# Editing a nanobody against a DUF1320 protein

The target is a DUF1320 domain-containing protein from Marinilabiliales.

Target sequence: MEFLTDTDLKGSISTKVLTSLRGADDVNLNEAEQLAISELATLRGRFDIDSELKQAGTSRSPEMVRMMVAITVYYLYNTVIDDEIPERISDNYSKEIKDIRAIASGKMYSTIKALTAADGTSKSKFRSGGDAPRDNHIF

Starting nanobody, numbered sequentially along the chain: EVQLVESGGGLVQAGGSLRLSCVASGITISDHIMAWYRQPPGNERDWVATIGQRGTLYADSVKGRFTVSRDNAKNTLYLQMNSLEPEDTATYYCWDLDNKIWGQGTLVTVSS

Backbone model:
Amino acid sequence: MEFLTDTDLKGSISTKVLTSLRGADDVNLNEAEQLAISELATLRGRFDIDSELKQAGTSRSPEMVRMMVAITVYYLYNTVIDDEIPERISDNYSKEIKDIRAIASGKMYSTIKALTAADGTSKSKFRSGGDAPRDNHIF
Amino acid sequence: EVQLVESGGGLVQAGGSLRLSCVASGITISDHIMAWYRQPPGNERDWVATIGQRGTLYADSVKGRFTVSRDNAKNTLYLQMNSLEPEDTATYYCWDLDNKIWGQGTLVTVSS
Repeated sequence: MEFLTDTDLKGSISTKVLTSLRGADDVNLNEAEQLAISELATLRGRFDIDSELKQAGTSRSPEMVRMMVAITVYYLYNTVIDDEIPERISDNYSKEIKDIRAIASGKMYSTIKALTAADGTSKSKFRSGGDAPRDNHIF
Repeated sequence: EVQLVESGGGLVQAGGSLRLSCVASGITISDHIMAWYRQPPGNERDWVATIGQRGTLYADSVKGRFTVSRDNAKNTLYLQMNSLEPEDTATYYCWDLDNKIWGQGTLVTVSS
């Protein structure tokens, strides 16, 4: 795996589940992680996703680890089953996809490191509540 | 209650074939992710194969030689084992990934 560890995944699924789904030489697991990374594509315009994916251990964003675990576990299941993925796995996936869309559109705050423009200004801005004209919300 | 019962094990010569069965009760086997594991004498259980509605996964050591399948009418999981080697000697278990339930196992002995 590029970003996640077995320990990260074992917080969501048991060792036997991981062993049964990871495939020979982690082929299925590595593909599932790559699909999870691809789901972050909408964030790359505003957040330094590539830098965050290079972090390891306790240097990683907990928000990034949470999103990556939920999405990777979903794709682990989805390689062998479609309609009978456990509700917890599907619900966690759907929640993270919804949050990614909200973060990408500026409707939700994220702790993920924002891109820095060449002039040193942040490219990631938390949008104040859309229809709330004068109270700018905390980032 | 969920039960899984393996059968079809026995003694076979190297190069031979054997088909294992796992009869399930208390679940509809086609709705679950099912797996085969094996435990060689004196060793830990090793993953062999996984089957779901959408696809199958195989360990490299058995790929091309073993085939996992299901008969939904009989609620039965199969493991077709071809080109058997002495290293395939083990107790074989079926595993219901969704319920985390093991069968009792069936012994396969491959003589050289």

All structures and outcomes here are computed predictions, not measurements, and real binding may differ.

## D31N/L57F

Q: What do a neutral D31N in CDR1 and an aromatic L57F in CDR2 do together?

A: Predicted binding is greatly reduced. Asparagine removes a negative charge near target E84, while phenylalanine replaces a leucine resting against target L21 and V80. The ring may fit poorly there, but the variant cannot be placed reliably on the target, so its contacts are unknown.

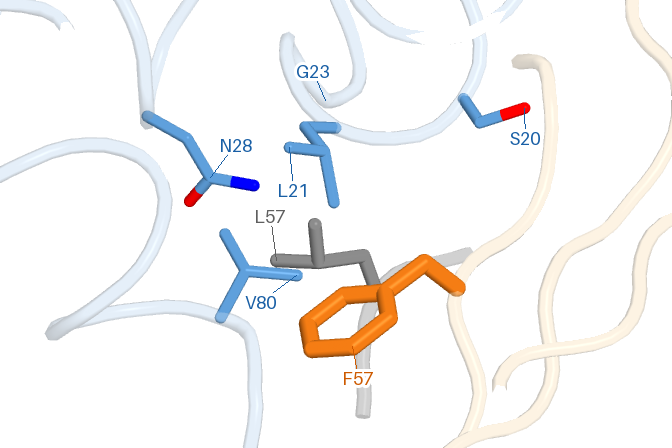
L57F near target L21 and V80, with the old side chain gray, the new one orange and target residues blue. The close-ups each come from a single predicted structure, whose polar contacts are dashed; the text counts only contacts that most of the models share.

## D31N/W95H

Q: How does D31N fare alongside W95H in CDR3?

A: This variant is a far poorer predicted binder than the start. Binder W95 lies against target K16, and histidine offers a smaller, more polar surface for that lysine's long chain. This may be the cost, though no dependable binding position emerges.

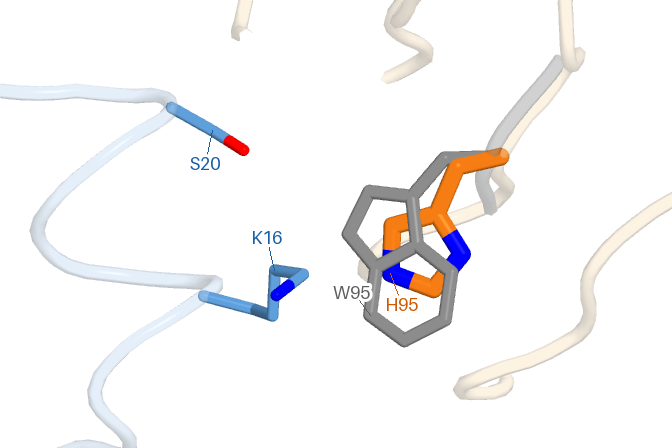
W95H, overlaid on the earlier pose, with target K16 and S20.

## Q53W/L97K

Q: What follows from Q53W in CDR2 and L97K in CDR3?

A: Predicted affinity decreases sharply, and the complex is uncertain. Binder L97 meets a hydrophobic patch of target V17, L21 and Y77, where a charge is probably unwelcome. Tryptophan also adds bulk where binder Q53 hydrogen-bonds, backbone to backbone, with target V80.

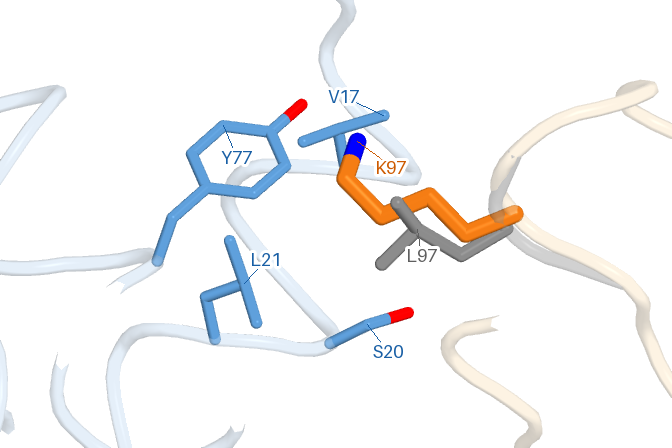
L97K, overlaid on the earlier pose, with target V17, L21 and Y77.

## G55M/W95E

Q: What about G55M in CDR2, paired with W95E?

A: The variant is expected to be a much weaker binder. Binder G55 only grazes target T79 and V80, and methionine needs more room. Glutamate could in principle pair with target K16, but gives up tryptophan's broad face. No trustworthy structure separates these effects.

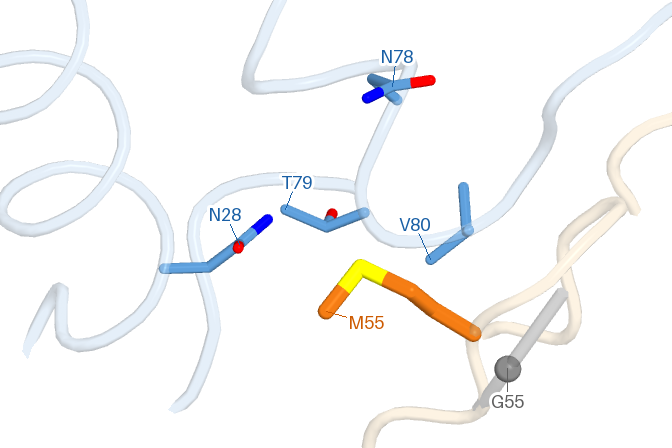
G55M, overlaid on the earlier pose, with target T79 and V80.

## R54F/K100Y

Q: How do two aromatics, R54F in CDR2 and K100Y in CDR3, perform?

A: The variant scores far below the start, with no clear placement. Binder R54 hydrogen-bonds to the side chain and backbone of target N78, which a phenyl ring cannot do. Binder K100 only brushes target S14 and V17, so it seems to have less to lose.

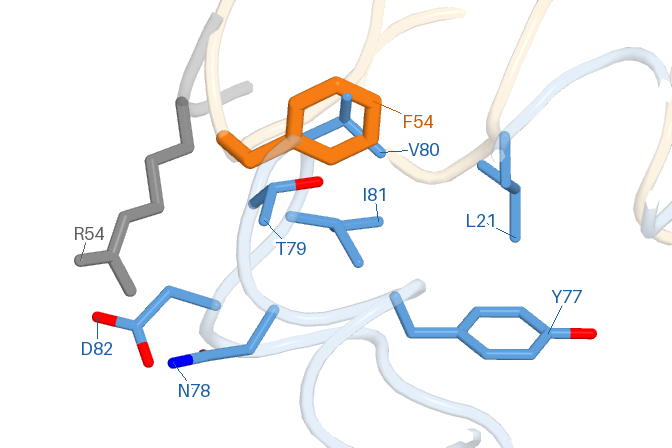
R54F, overlaid on the earlier pose, with target N78, V80 and I81.

## T50E/L97Y

Q: What happens with T50E in CDR2 plus L97Y?

A: Predicted binding is greatly reduced. Binder T50 hydrogen-bonds to the backbone of target S20, and binder L97 covers the nearby hydrophobic patch. Both replacements are larger and may crowd these sites, although the new contacts cannot be established.

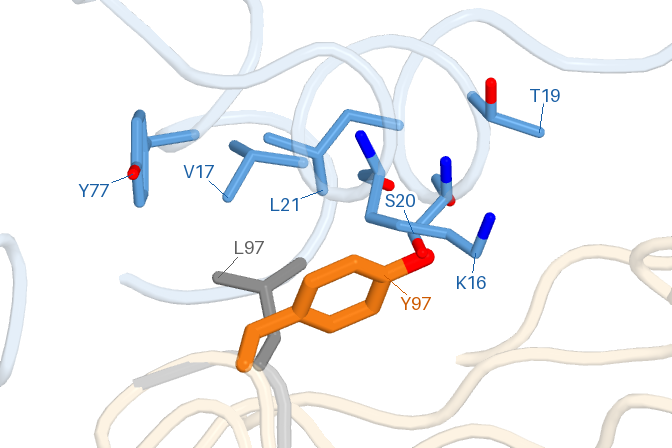
L97Y, overlaid on the earlier pose, with target V17, S20, L21 and Y77.

## D31S/L97M

Q: How does the nanobody respond to D31S/L97M?

A: It becomes a much poorer predicted binder, with an uncertain docking position. Serine removes the like charge near target E84, and methionine stays hydrophobic, so the original contacts do not readily explain the drop. Leucine's branched shape may matter.

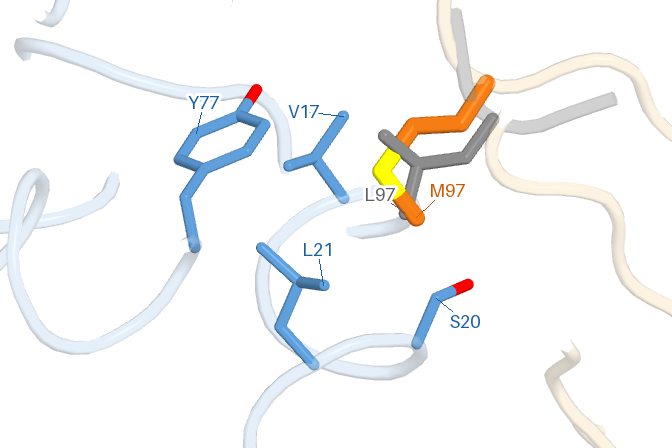
L97M beside target V17, L21 and Y77.

## I33T/R54I

Q: What is the effect of I33T in CDR1 with R54I?

A: Predicted affinity decreases steeply. Binder I33 nestles among target L21, Y77, V80 and I81, and threonine offers them less hydrophobic surface. Isoleucine at 54 has no side-chain group to hydrogen-bond with target N78. Either could contribute, but the modelled complex is too doubtful to tell.

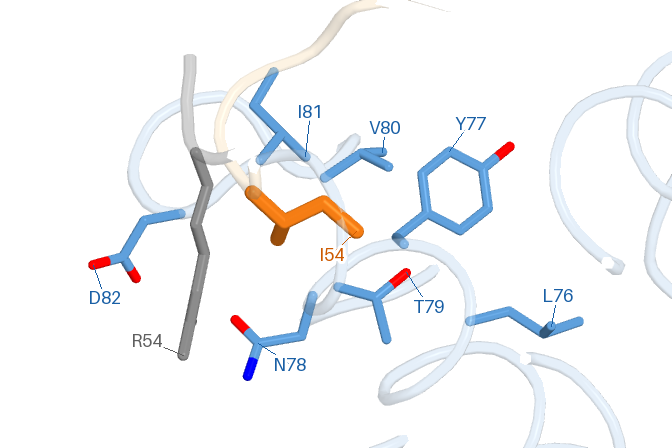
R54I, overlaid on the earlier pose, with target N78, V80 and I81.

## D31R/R54K

Q: What comes of a charge reversal, D31R, with the charge-preserving R54K?

A: Predicted binding is improved, making this the best design so far, and both edits carry forward. Binder R31 rests against target E84, replacing a like charge with an opposite one. Binder K54 keeps the hydrogen bonds to target N78 and V80 and adds a salt bridge to target D82. Both edits plausibly suit this acidic loop, and neither can be credited alone.

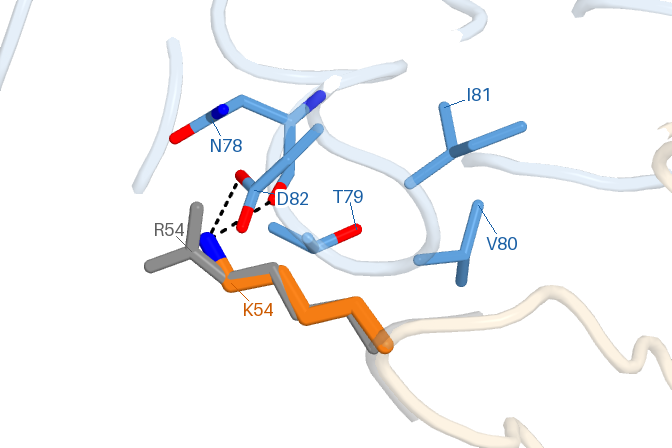
R54K beside target N78, V80 and D82.

## K54T/W95M

Q: Building on D31R/R54K, what does K54T/W95M do?

A: The variant is expected to be a far weaker binder. Threonine cannot form lysine's salt bridge with target D82, and methionine removes the aromatic face against target K16. These are likely costs, though no reliable complex is available to inspect.

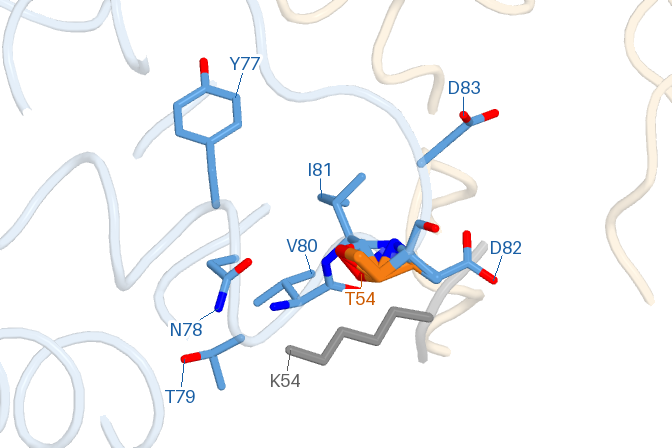
K54T beside target N78, V80 and D82.

## R31S/L97F

Q: How does R31S/L97F compare?

A: It scores far below the best design so far, and its placement is unclear. Serine gives up the positive charge beside target E84. Phenylalanine remains hydrophobic, but may fit target V17, L21 and Y77 less well than leucine.

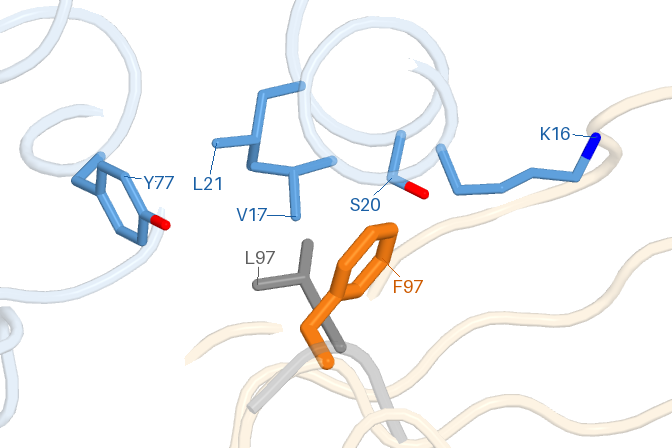
L97F, overlaid on the earlier pose, with target V17, L21 and Y77.

## Q53S/K100E

Q: What do a smaller side chain, Q53S, and a charge reversal, K100E, bring?

A: Predicted affinity increases, and both edits join the best design so far. Where binder K100 hardly reaches the surface, E100 hydrogen-bonds to target S14 and leans on target V17. Binder S53 preserves the backbone hydrogen bond with target V80. The new contacts suggest a role for glutamate, but the edits are not tested separately.

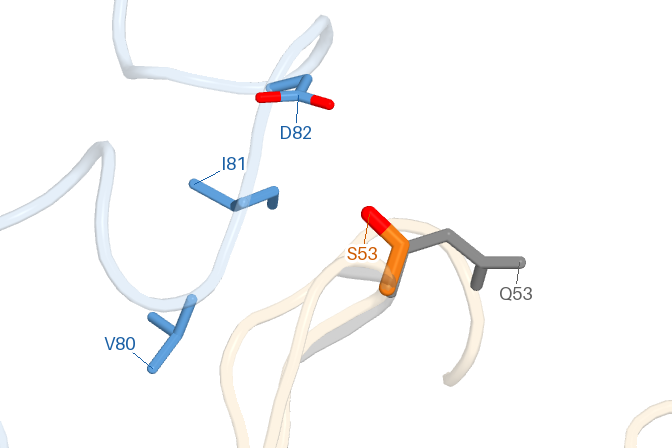
Q53S beside target V80, I81 and D82.

## S53T/L57N

Q: With those edits in place, what does S53T/L57N change?

A: Predicted binding is greatly reduced. Binder T53 keeps the backbone bond and gains contact with target I81. Binder N57 hydrogen-bonds to target N28, but loses leucine's packing against target L21 and V80. The polar bond may be a poor trade for that hydrophobic cover.

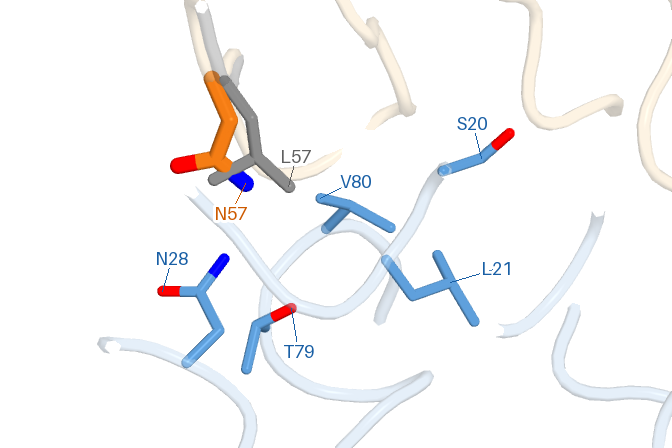
L57N beside target L21, N28 and V80.

## G52H/L57D

Q: How does the CDR2 pair G52H/L57D fare?

A: The variant is a far poorer predicted binder. Binder H52 presses against target V80, which glycine only skims, and bonds to its backbone. Binder D57, like asparagine, trades hydrophobic packing for a bond to target N28.

Binder T50, S53 and K54 gain contacts, but R31 leaves target E84, I33 leaves target Y77 and W47 leaves target S20. The losses apparently outweigh the gains.

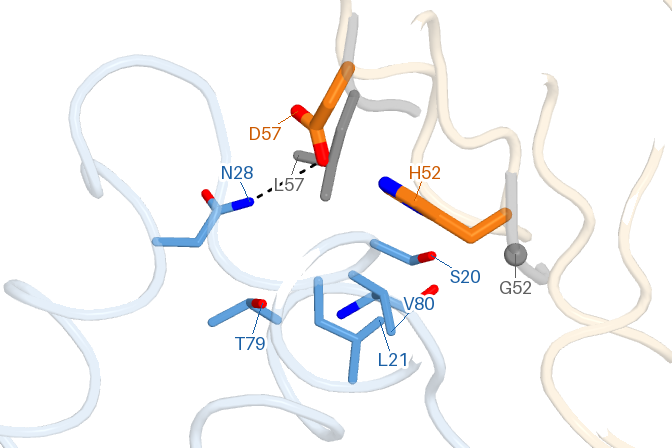
L57D and G52H beside target L21, N28 and V80.

## T50D/G55Q

Q: What results from T50D/G55Q?

A: Predicted affinity decreases substantially. Binder D50 touches target S20 but lacks threonine's hydrogen bond to its backbone. Binder Q55 bonds to the backbone of target T79, and S53 to that of target D82. Meanwhile, binder L57 loses target L21 and V80, and Y37 loses target T19, suggesting a costly shift in how the nanobody sits.

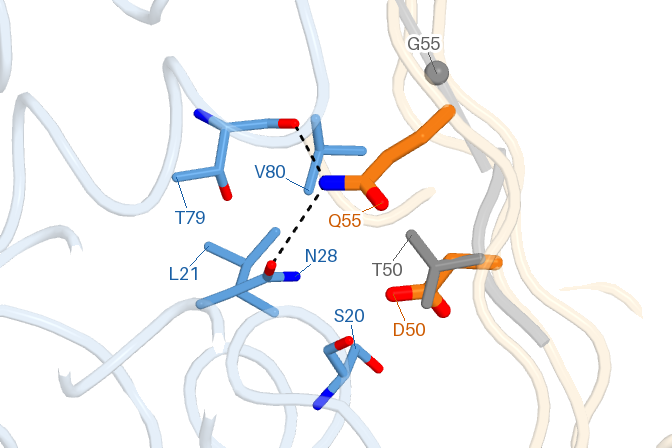
G55Q and T50D beside target S20, T79 and V80.

## H32Y/K54F

Q: What happens when H32Y in CDR1 accompanies K54F?

A: The result is expected to be a much weaker binder. Binder Y32 reaches target D83, whereas histidine has no steady contact. Binder F54 lies against target N78, without lysine's hydrogen bonds or salt bridge. Binder I33 and S53 also lose interactions with target V80, so the hold on this region seems to loosen.

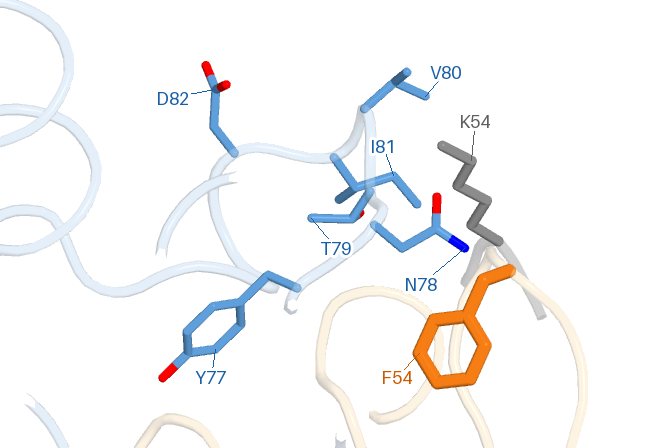
K54F beside target N78, V80 and D82.

## K54Q/G55Y

Q: How does K54Q/G55Y perform?

A: It scores far below the best design so far. Binder Q54 retains the backbone bond to target V80 and contact with I81, but loses the links to target N78 and D82. Binder Y55 meets target T79, while L57 loses target V80. New contacts from binder W47 and T50, and relief of the like charge between binder D60 and target D25, do not appear to compensate.

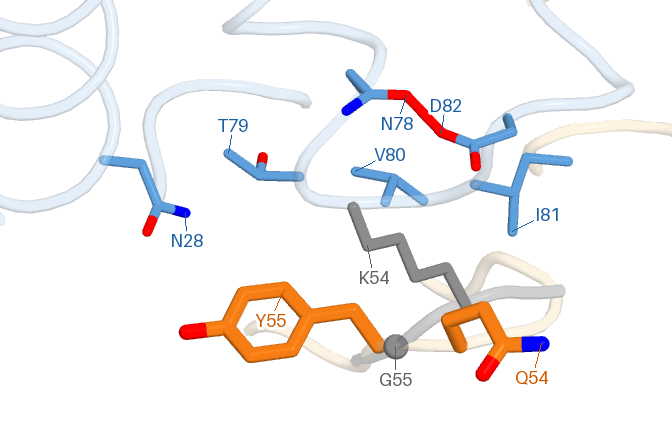
K54Q and G55Y beside target N78, T79, V80 and D82.

## R31N/H32Y

Q: What does the CDR1 pair R31N/H32Y do?

A: Predicted binding is reduced. Binder N31 only brushes target I81 and E84, Y32 finds no steady partner, and E100 loses its packing against target V17. The result is consistent with a long, positive side chain being useful at 31, although H32Y may also contribute.

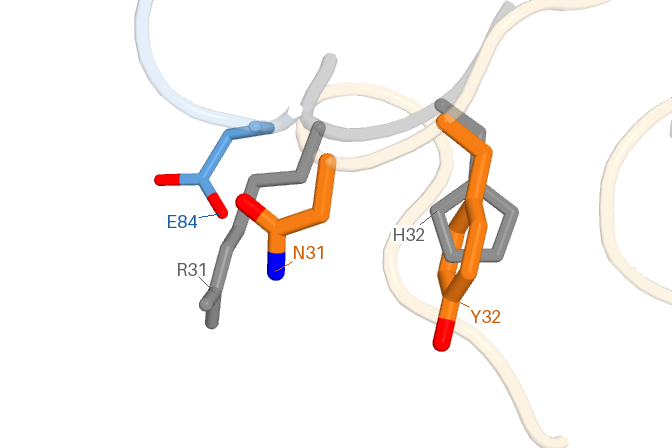
R31N and H32Y with target E84.

## The design with D31R/Q53S/R54K/K100E

The best design overall carries D31R/Q53S/R54K/K100E. It is a far better predicted binder than the start, with a confidently modelled interface.

Final sequence: EVQLVESGGGLVQAGGSLRLSCVASGITISRHIMAWYRQPPGNERDWVATIGSKGTLYADSVKGRFTVSRDNAKNTLYLQMNSLEPEDTATYYCWDLDNEIWGQGTLVTVSS

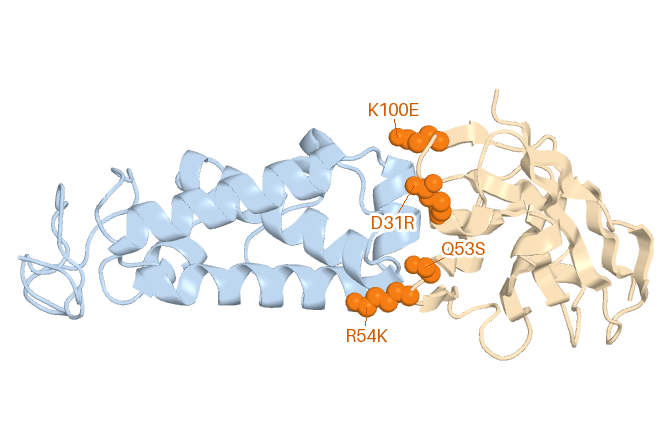
The final complex, with the target pale blue, the binder pale orange and the D31R/Q53S/R54K/K100E side chains as orange spheres.

## What this target wants from a binder

The predictions favor positive side chains facing the target's acidic loop: arginine at binder position 31 by target E84, and lysine at 54, reaching both target N78 and D82. They also favor serine at 53, which keeps the backbone bond to target V80, paired with glutamate at 100 beside target S14 and V17.

The target's hydrophobic surface of V17, L21, Y77, V80 and I81 is best matched by the binder's branched, aliphatic I33, L57 and L97. Along the target helix bearing K16, T19 and S20, the favored design keeps aromatic Y37, W47, W95 and W102, with hydrogen bonds from Y37 and T50.

The predictions disfavor variants that remove the charge at binder position 54, enlarge G52 or G55, or replace I33, T50, L57, W95 or L97. Because every edit comes in a pair, these are patterns and not proven single-residue effects. A recurring one is that new hydrogen bonds do not seem to repay the loss of hydrophobic packing.